Scientist: The binder, a nanobody, covers a mostly helical face of a probable TetR-family transcriptional regulator from Actinomycetes. TetR-family proteins typically bind DNA. Both chains are counted straight through from their first residue, not by an antibody scheme.
Target sequence: MTREPKQDRSRVTRGHLLEVTIDCLAESGWGATTVSLVAQRAGVSRGATQHHFPTREDLITAALEVMFDARMEQARREATDLPTGEGRTEAVVSRLVDYYTGTLFKAALQVWTAAAADPELRARIVPLEERFGRVAHRTAVEHFGFDDADPVAHRLVQATLDLARGLGLADVLTDDSKRRAEIVRQWAAQLDAALPRSGELAEPRSGELVEPRSGELVEPRSGESVEPRSGESVEPRSLDVAVLD
Starting nanobody: QVQLVESGGGSVQAGGSLRLSCAASGSTSSIKMMGWFRQAPGKEREGVAALYRLSGITYYADSVKGRFTVSLDNAKNTVYLQMNSLKPEDTALYYCAAAKKSWPDPLGTEPNDYWGQGTQVTVSA

Predicted starting complex, target first:
Amino acid sequence: MTREPKQDRSRVTRGHLLEVTIDCLAESGWGATTVSLVAQRAGVSRGATQHHFPTREDLITAALEVMFDARMEQARREATDLPTGEGRTEAVVSRLVDYYTGTLFKAALQVWTAAAADPELRARIVPLEERFGRVAHRTAVEHFGFDDADPVAHRLVQATLDLARGLGLADVLTDDSKRRAEIVRQWAAQLDAALPRSGELAEPRSGELVEPRSGELVEPRSGESVEPRSGESVEPRSLDVAVLD
Amino acid sequence: QVQLVESGGGSVQAGGSLRLSCAASGSTSSIKMMGWFRQAPGKEREGVAALYRLSGITYYADSVKGRFTVSLDNAKNTVYLQMNSLKPEDTALYYCAAAKKSWPDPLGTEPNDYWGQGTQVTVSA
């Protein structure tokens, strides 16, 4: 508090408000997370809050964007630690699951369910989630080292992202970390059996397989691996926000 | 209970670079902000760089903007301070700090609940 008063309080206040908003969504849910509650918990006036975010929807969409950006930056850093061969697929699946078992995911769930029932909010959220889904899919493909032009690989990456979200949902109420780890291992083995790898695709020369920590998340729930034998599983559109979700 | 351990300090000539690391252990899931502070002899401790953990938004003291970069590796619970173009005025004991609550002044000392023991940085002319 004794910092020079001439600091850019506007930029500092914006970041603080977004941090508080994410926490409120995850801890108190959508209904409680109003501009007034965020301002109160942040120790910032409602007027100052509305200066940065005129509407609740402005606040929420900004929070989603910074949450996604933070996750993508962490994924980029963690890619340097991925193994170049054996164990790579499991490490990537494990990291994806970690993205969906923490505070950021809990906050996103609150927004997704609210948007499903609110056409105005949905109109704001769907375009963001479609973009996020495309980036997440491309990033996952890159980290796995699969050929996304192969329709089987494309569909299995989609399935992997859906599995990760499902395991994250299962983790909201109970700690399933042991079961989740077994599911991750089994699913990774299925992916390796179904998909040929294109040689050395690992860009970072990571030594030890390290679980991508994205908070305090761990606990899988069982999912069924489905091995489509046909090549007609071409999916022209990227991930649907509500479905991915 | 969170424990913070700094490393990476040392002596360097002006214009050089150093990278500080701060490993956090214990109940780290409760941390909302992390940052770096410094104290030169005879001076008050001042904020250098900080970030909000969930959003990743960073803040810097004016005296270090463009030269220092703070970053967080959530998987390792480690915050880094990359210090480039070091000046003799940067000579200080550097502390890692963490706060359980988000505050509007990320470079202020008062919000921080946990502090490391510090690592010395000495920049010779």

What is on that face?

Colleague: Acidic residues, with greasy ones between them. On the target, E19 and D23 lie near I22, M67 and T103, while R11, V12, G15 and H16 continue the patch. In the binder, CDR2 does most of the work, K32 in CDR1 forms a salt bridge with D23, and CDR3 sits over H16. Structures and effects alike are computed: each effect is a model's judgement of the predicted interface, and no experiment has confirmed any of them.

Scientist: First round: Y52K + L54I + S102L. Y52 lies against G15, H16 and E19. L54 nestles among E19, I22, T103 and L104, and its backbone hydrogen-bonds E19. S102 hydrogen-bonds H16 and touches E19. Is this trio harmful or helpful to the complex with the target?

Colleague: Harmful, by a wide margin, in the prediction. The model can't place the variant with confidence, so there are no new contacts to read. One plausible factor is that leucine can't replace the hydrogen bond from S102's side chain, but three edits moved together. The starting design stays.

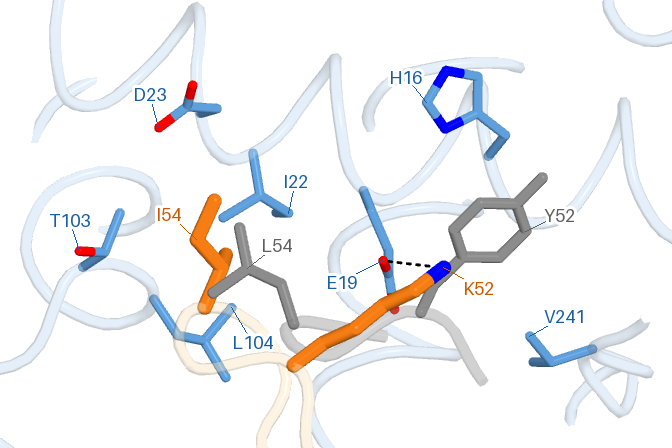
Close-up of Y52K and L54I with target residues including H16, E19, I22 and D23; the old side chains are gray, the new ones orange and the target's residues blue. Here and below, any dashes link polar atoms that lie close in one sampled model; the text goes by what most predictions agree on, which may be fewer bonds.

Scientist: Next, Y52F alone, at the residue resting on G15, H16 and E19. True or false: it would boost the binder's predicted affinity for the target.

Colleague: False; predicted affinity goes down, plainly though not drastically. Again the model settles on no reliable placement. The contacts don't explain the drop, since Y52 shows only packing, which a phenylalanine ring could in principle keep. The edit is dropped.

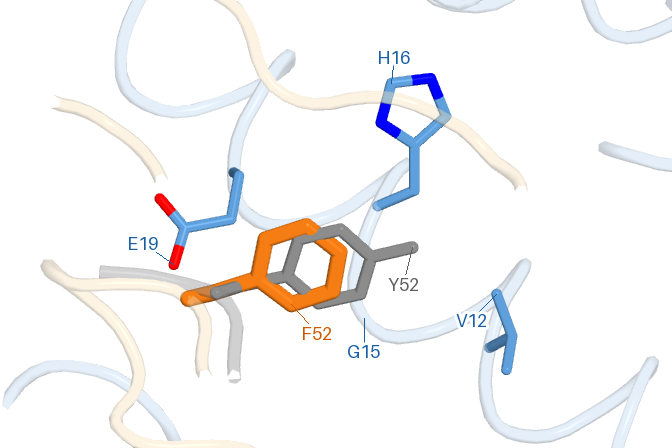
Close-up of Y52F with V12, G15, H16 and E19 of the target.

Scientist: Now L54W + S102G, which changes the leucine beside E19, I22, T103 and L104 and the serine bonded to H16. What is the expected affinity change?

Colleague: A large decrease, as predicted, and no trustworthy pose. Glycine has no side chain with which to keep the bond to H16, which may contribute, though the tryptophan can't be cleared of blame. The working design is still the starting one.

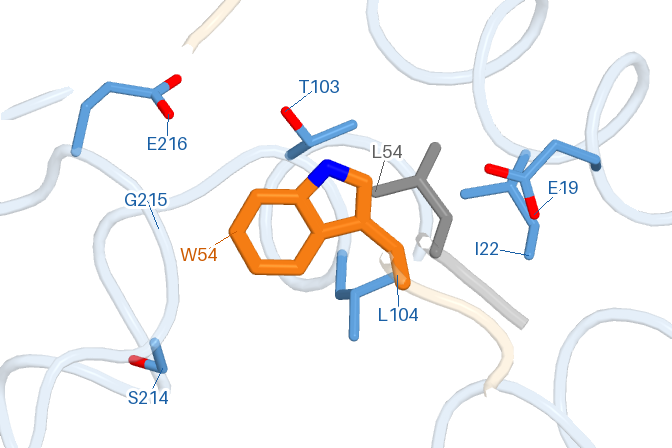
Close-up of L54W, laid onto the earlier design's pose, with target residues including E19, I22, T103 and L104.

Scientist: S102Q + E110K next. S102 has its H16 bond and E19 contact; E110, also in CDR3, has no steady contact with the target. Does the pair strengthen how the binder holds onto the target?

Colleague: No, predicted binding gets much weaker, and the placement is again unreliable. Glutamine is polar too, but considerably bulkier than serine, so it may not fit the same spot. E110K could also matter. Neither edit is kept.

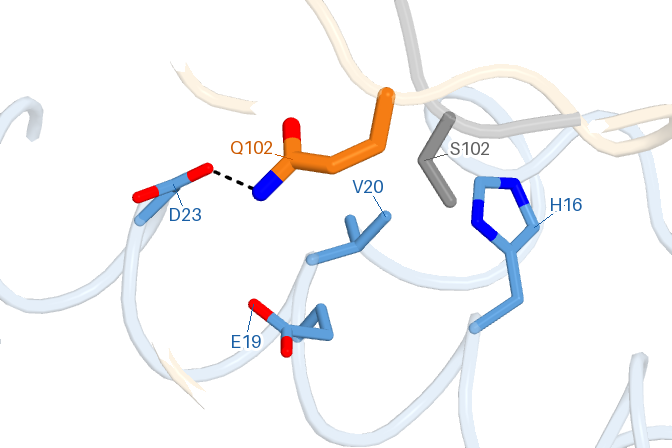
Close-up of S102Q with H16, E19, V20 and D23 of the target.

Scientist: P104R by itself, then. P104 sits against H16. Is this variant an improvement over the working design for binding the target?

Colleague: No, it's a long step backward in the prediction. With no dependable pose, the contacts can't say why. All that is certain is that a compact, nonpolar residue gives way to a long, charged one. P104 stays for now.

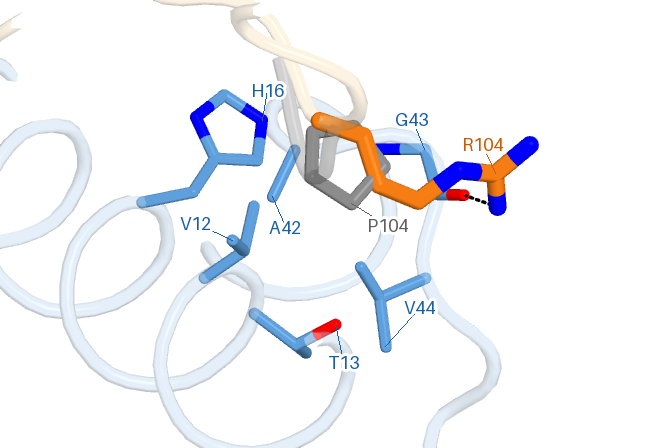
Close-up of P104R with target residues including T13, H16, G43 and V44.

Scientist: Beside it is W103, which makes only marginal contact with H16. Will W103S let the binder engage the target more strongly?

Colleague: Yes, more strongly, the model predicts. S103 now hydrogen-bonds H16 through its backbone. Perhaps losing the bulky ring lets the loop come closer. This was a single edit, so the gain belongs to it, and W103S joins the working design.

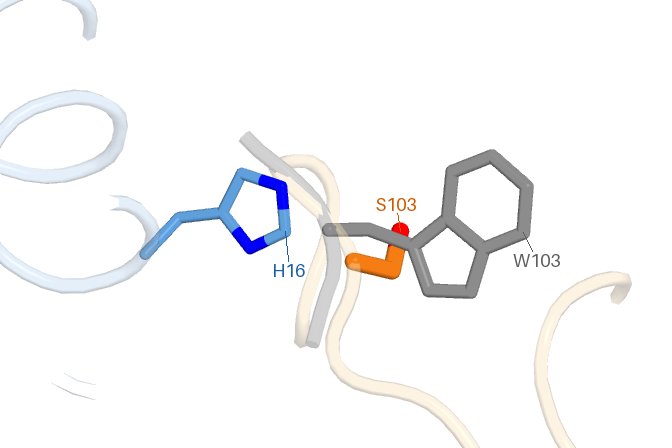
Close-up of W103S with H16 of the target.

Scientist: With S103 in place, the next edit is P104I, again at the residue against H16. Harmful or helpful?

Colleague: Neither; it's roughly neutral in the prediction. I104 leans on T13 instead of H16, so one modest packing contact seems to replace another. The working design keeps P104.

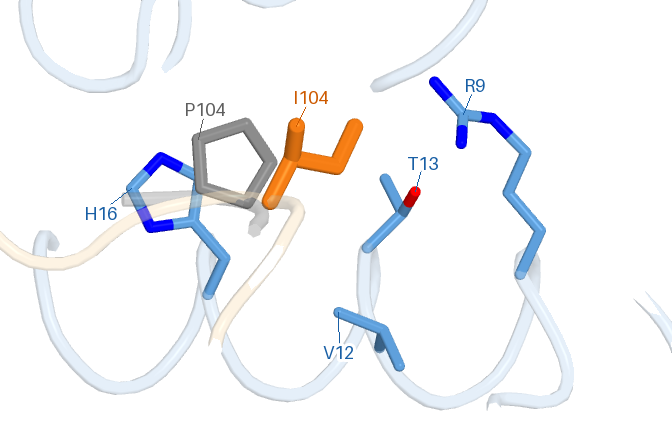
Close-up of P104I with R9, V12, T13 and H16 of the target.

Scientist: L54M + P104D. In the working design, L54 touches E19, I22, D23 and T103 and keeps its backbone bond to E19, while P104 still meets H16. True or false: the pair raises predicted affinity.

Colleague: False; it goes down, by a plain step. M54 keeps the backbone bond and touches E19, M67 and T103, but leaves I22 and D23. D104 stays on H16. Nearby, S55 gains M67 while R53 loses its backbone bond to E19. That lost bond may be part of the cost, but the edits can't be separated. Both are dropped.

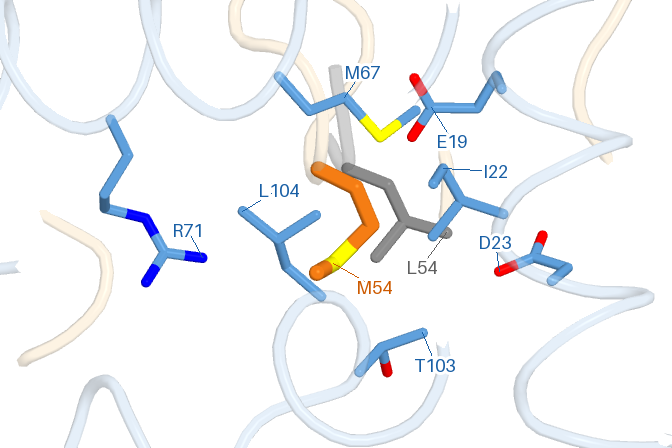
Close-up of L54M with target residues including E19, I22, D23 and M67.

Scientist: Another trio: Y52N + S102R + P104V, replacing the tyrosine on G15, H16 and E19, the serine on H16 and E19, and the proline on H16. What change in affinity is expected?

Colleague: A large decrease, by prediction, with no pose worth reading. Asparagine has no aromatic ring to lay against that surface, which may be one reason among several. The working design is unchanged.

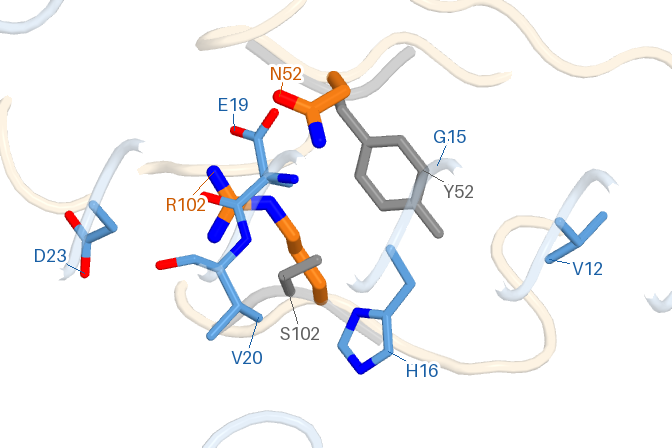
Close-up of Y52N and S102R, laid onto the earlier design's pose, with target residues including G15, H16, E19 and D23.

Scientist: L54I + T58F + Y59F. L54 has the contacts just described, T58's side chain only grazes R11, and Y59 lies on R11 and V12, with its side chain hydrogen-bonded to R11's backbone. Does this round strengthen the hold?

Colleague: No, predicted binding gets much weaker. I54 keeps all of L54's contacts, F58 only brushes R77, and F59 keeps V12 but loses R11. S55 gains M67, yet the whole pose shifts. Putting a large ring where a small threonine was may drive that shift, though the trio doesn't prove it. None of it is kept.

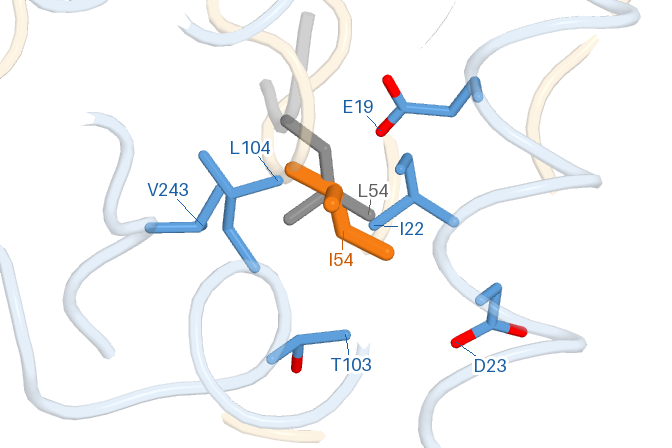
Close-up of L54I with target residues including E19, I22, D23 and T103.

Scientist: Y52F + Y59F: two tyrosines, one on G15, H16 and E19, the other on R11 and V12 with that bond to R11's backbone. Is the variant an improvement over the working design?

Colleague: Yes, a predicted improvement. Both phenylalanines keep their predecessors' packing, and only the bond to R11 goes. Packing there apparently doesn't need the hydroxyls, but the contacts don't show where the gain comes from, and the credit can't be divided. Both edits are carried forward.

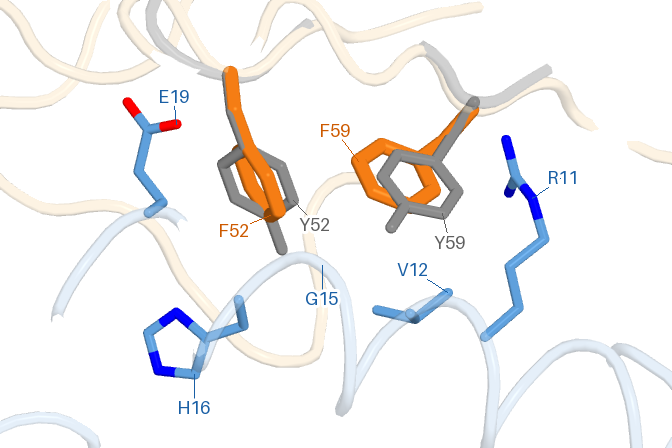
Close-up of Y52F and Y59F with R11, V12, G15, H16 and E19 of the target.

Scientist: From there, F52P + P104L, changing the ring on G15, H16 and E19 and the proline on H16. Will the binder engage more strongly?

Colleague: No, far less strongly, in the prediction. P52 hardly reaches E19, while L104 gains T13 and V44 alongside H16. The pose shifts, S55 picks up M67, R53 and L54 lose their backbone bonds to E19, and L54 leaves D23. Losing the aromatic ring at 52 is a likely contributor. F52 and P104 stay.

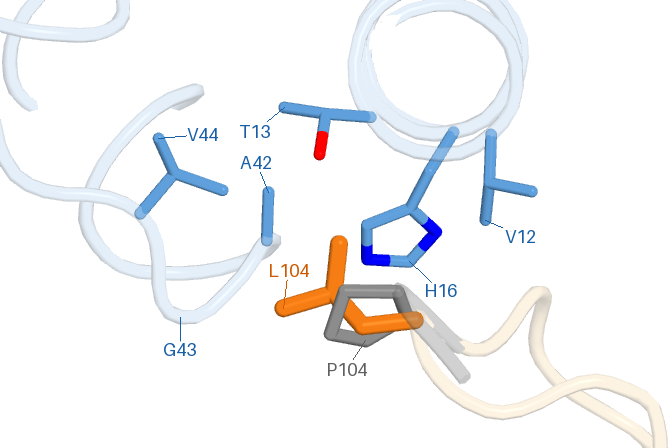
Close-up of P104L with target residues including T13, H16, G43 and V44.

Scientist: L54R + I57Q + P104R. L54 touches E19, I22, D23, T103 and L104, I57 rests on G15 and V66, and P104 on H16. Harmful or helpful?

Colleague: Helpful, the model predicts. R54 forms salt bridges with E19, D23 and D245, hydrogen-bonds T103 and E19's backbone, and covers I22 and M67. Q57's side chain bonds R11's backbone; R104 touches H16 and V44 and bonds G43's backbone. There are losses too, including R53's backbone bond to E19. A positive charge among acids is the likeliest help, though the three edits share the credit. All three join the working design.

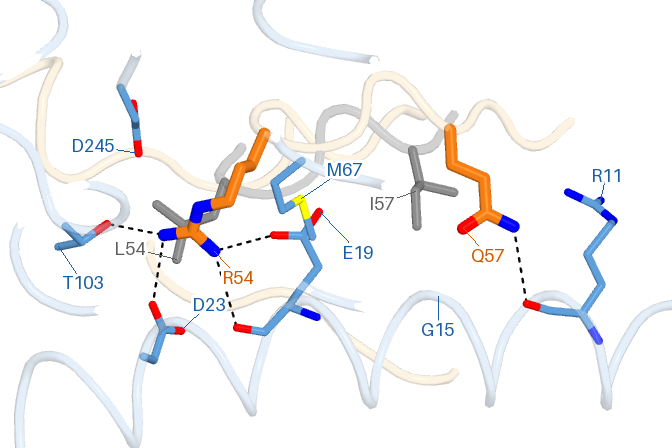
Close-up of L54R and I57Q with target residues including R11, E19, D23, T103 and D245.

Scientist: K32R + R104Y next. K32 pairs with D23, and R104 has H16, V44 and G43. True or false: affinity is predicted to rise.

Colleague: False; predicted affinity stays about level. R32 keeps the salt bridge, as its matching charge would suggest. Y104 touches H16 and G43 but gives up V44 and the backbone bond. Neither edit is adopted.

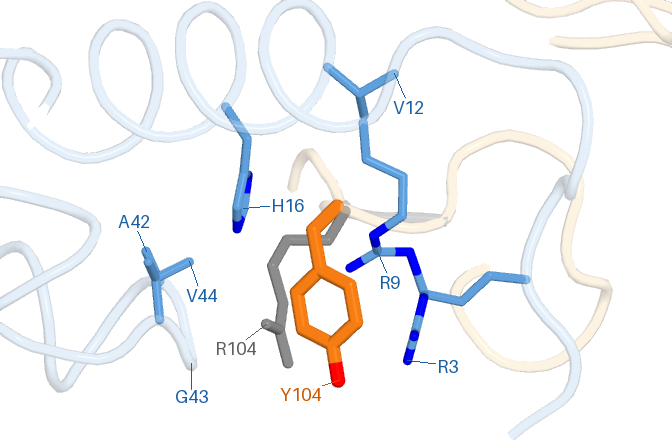
Close-up of R104Y with target residues including H16, A42, G43 and V44.

Scientist: And F59T + R104L, where F59 covers R11 and V12 and R104 has those same three neighbors? What affinity change is expected?

Colleague: A decrease, plain rather than large, by prediction. T59 reaches only V12. L104 touches T13, H16 and V44 without the bond to G43. Elsewhere, F52 leaves E19, R54 packs against E19 but loses its bond to T103, and S55 loses its backbone bond to E19. Threonine may simply be too small to cover R11, but R104L came with it. Both are dropped.

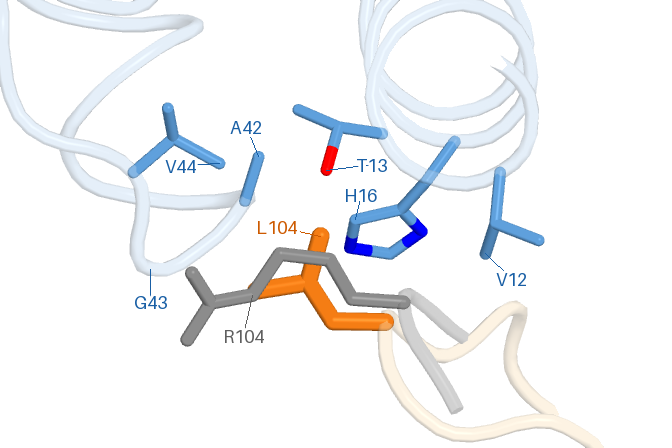
Close-up of R104L with target residues including T13, H16, G43 and V44.

Scientist: So which design finishes as the overall best?

Colleague: The one carrying Y52F, L54R, I57Q, Y59F, W103S and P104R, predicted to be far better than the start.
Final nanobody: QVQLVESGGGSVQAGGSLRLSCAASGSTSSIKMMGWFRQAPGKEREGVAALFRRSGQTFYADSVKGRFTVSLDNAKNTVYLQMNSLKPEDTALYYCAAAKKSSRDPLGTEPNDYWGQGTQVTVSA

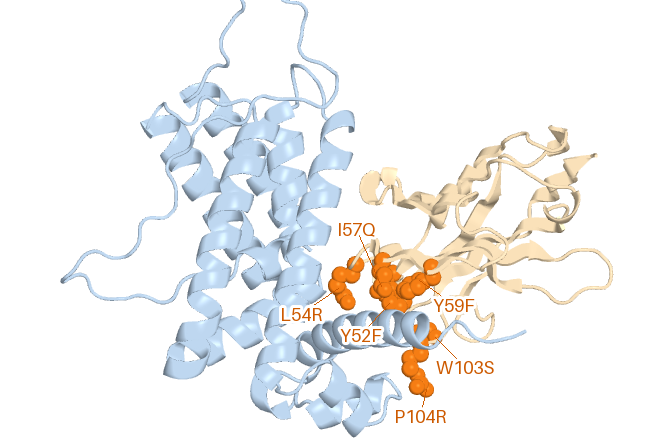
The whole final complex, target pale blue and binder pale orange, with the side chains that differ from the start as orange spheres.

Scientist: What does this target want from a binder, then?

Colleague: The predictions favor positive charge facing the target's acids: arginine at 54 near E19, D23 and D245, and lysine or arginine at 32 for D23. At 52 they favor an aromatic ring over G15, H16 and E19. Lysine, asparagine and proline there all appear in rounds that fall badly, though never alone, and phenylalanine falls alone but gains alongside F59. At 59, phenylalanine suits R11 and V12.

Keep serine at 102 for H16: every replacement sits in a heavily losing round, always with company. A small serine at 103 is the clearest single gain. Glutamine at 57 can reach R11's backbone, but its own share is unproven. Position 104 depends on its surroundings, since arginine fails alone in the starting design yet belongs to a winning trio later. Avoid bulk at 58, with the caution that it was tried only once, in a trio.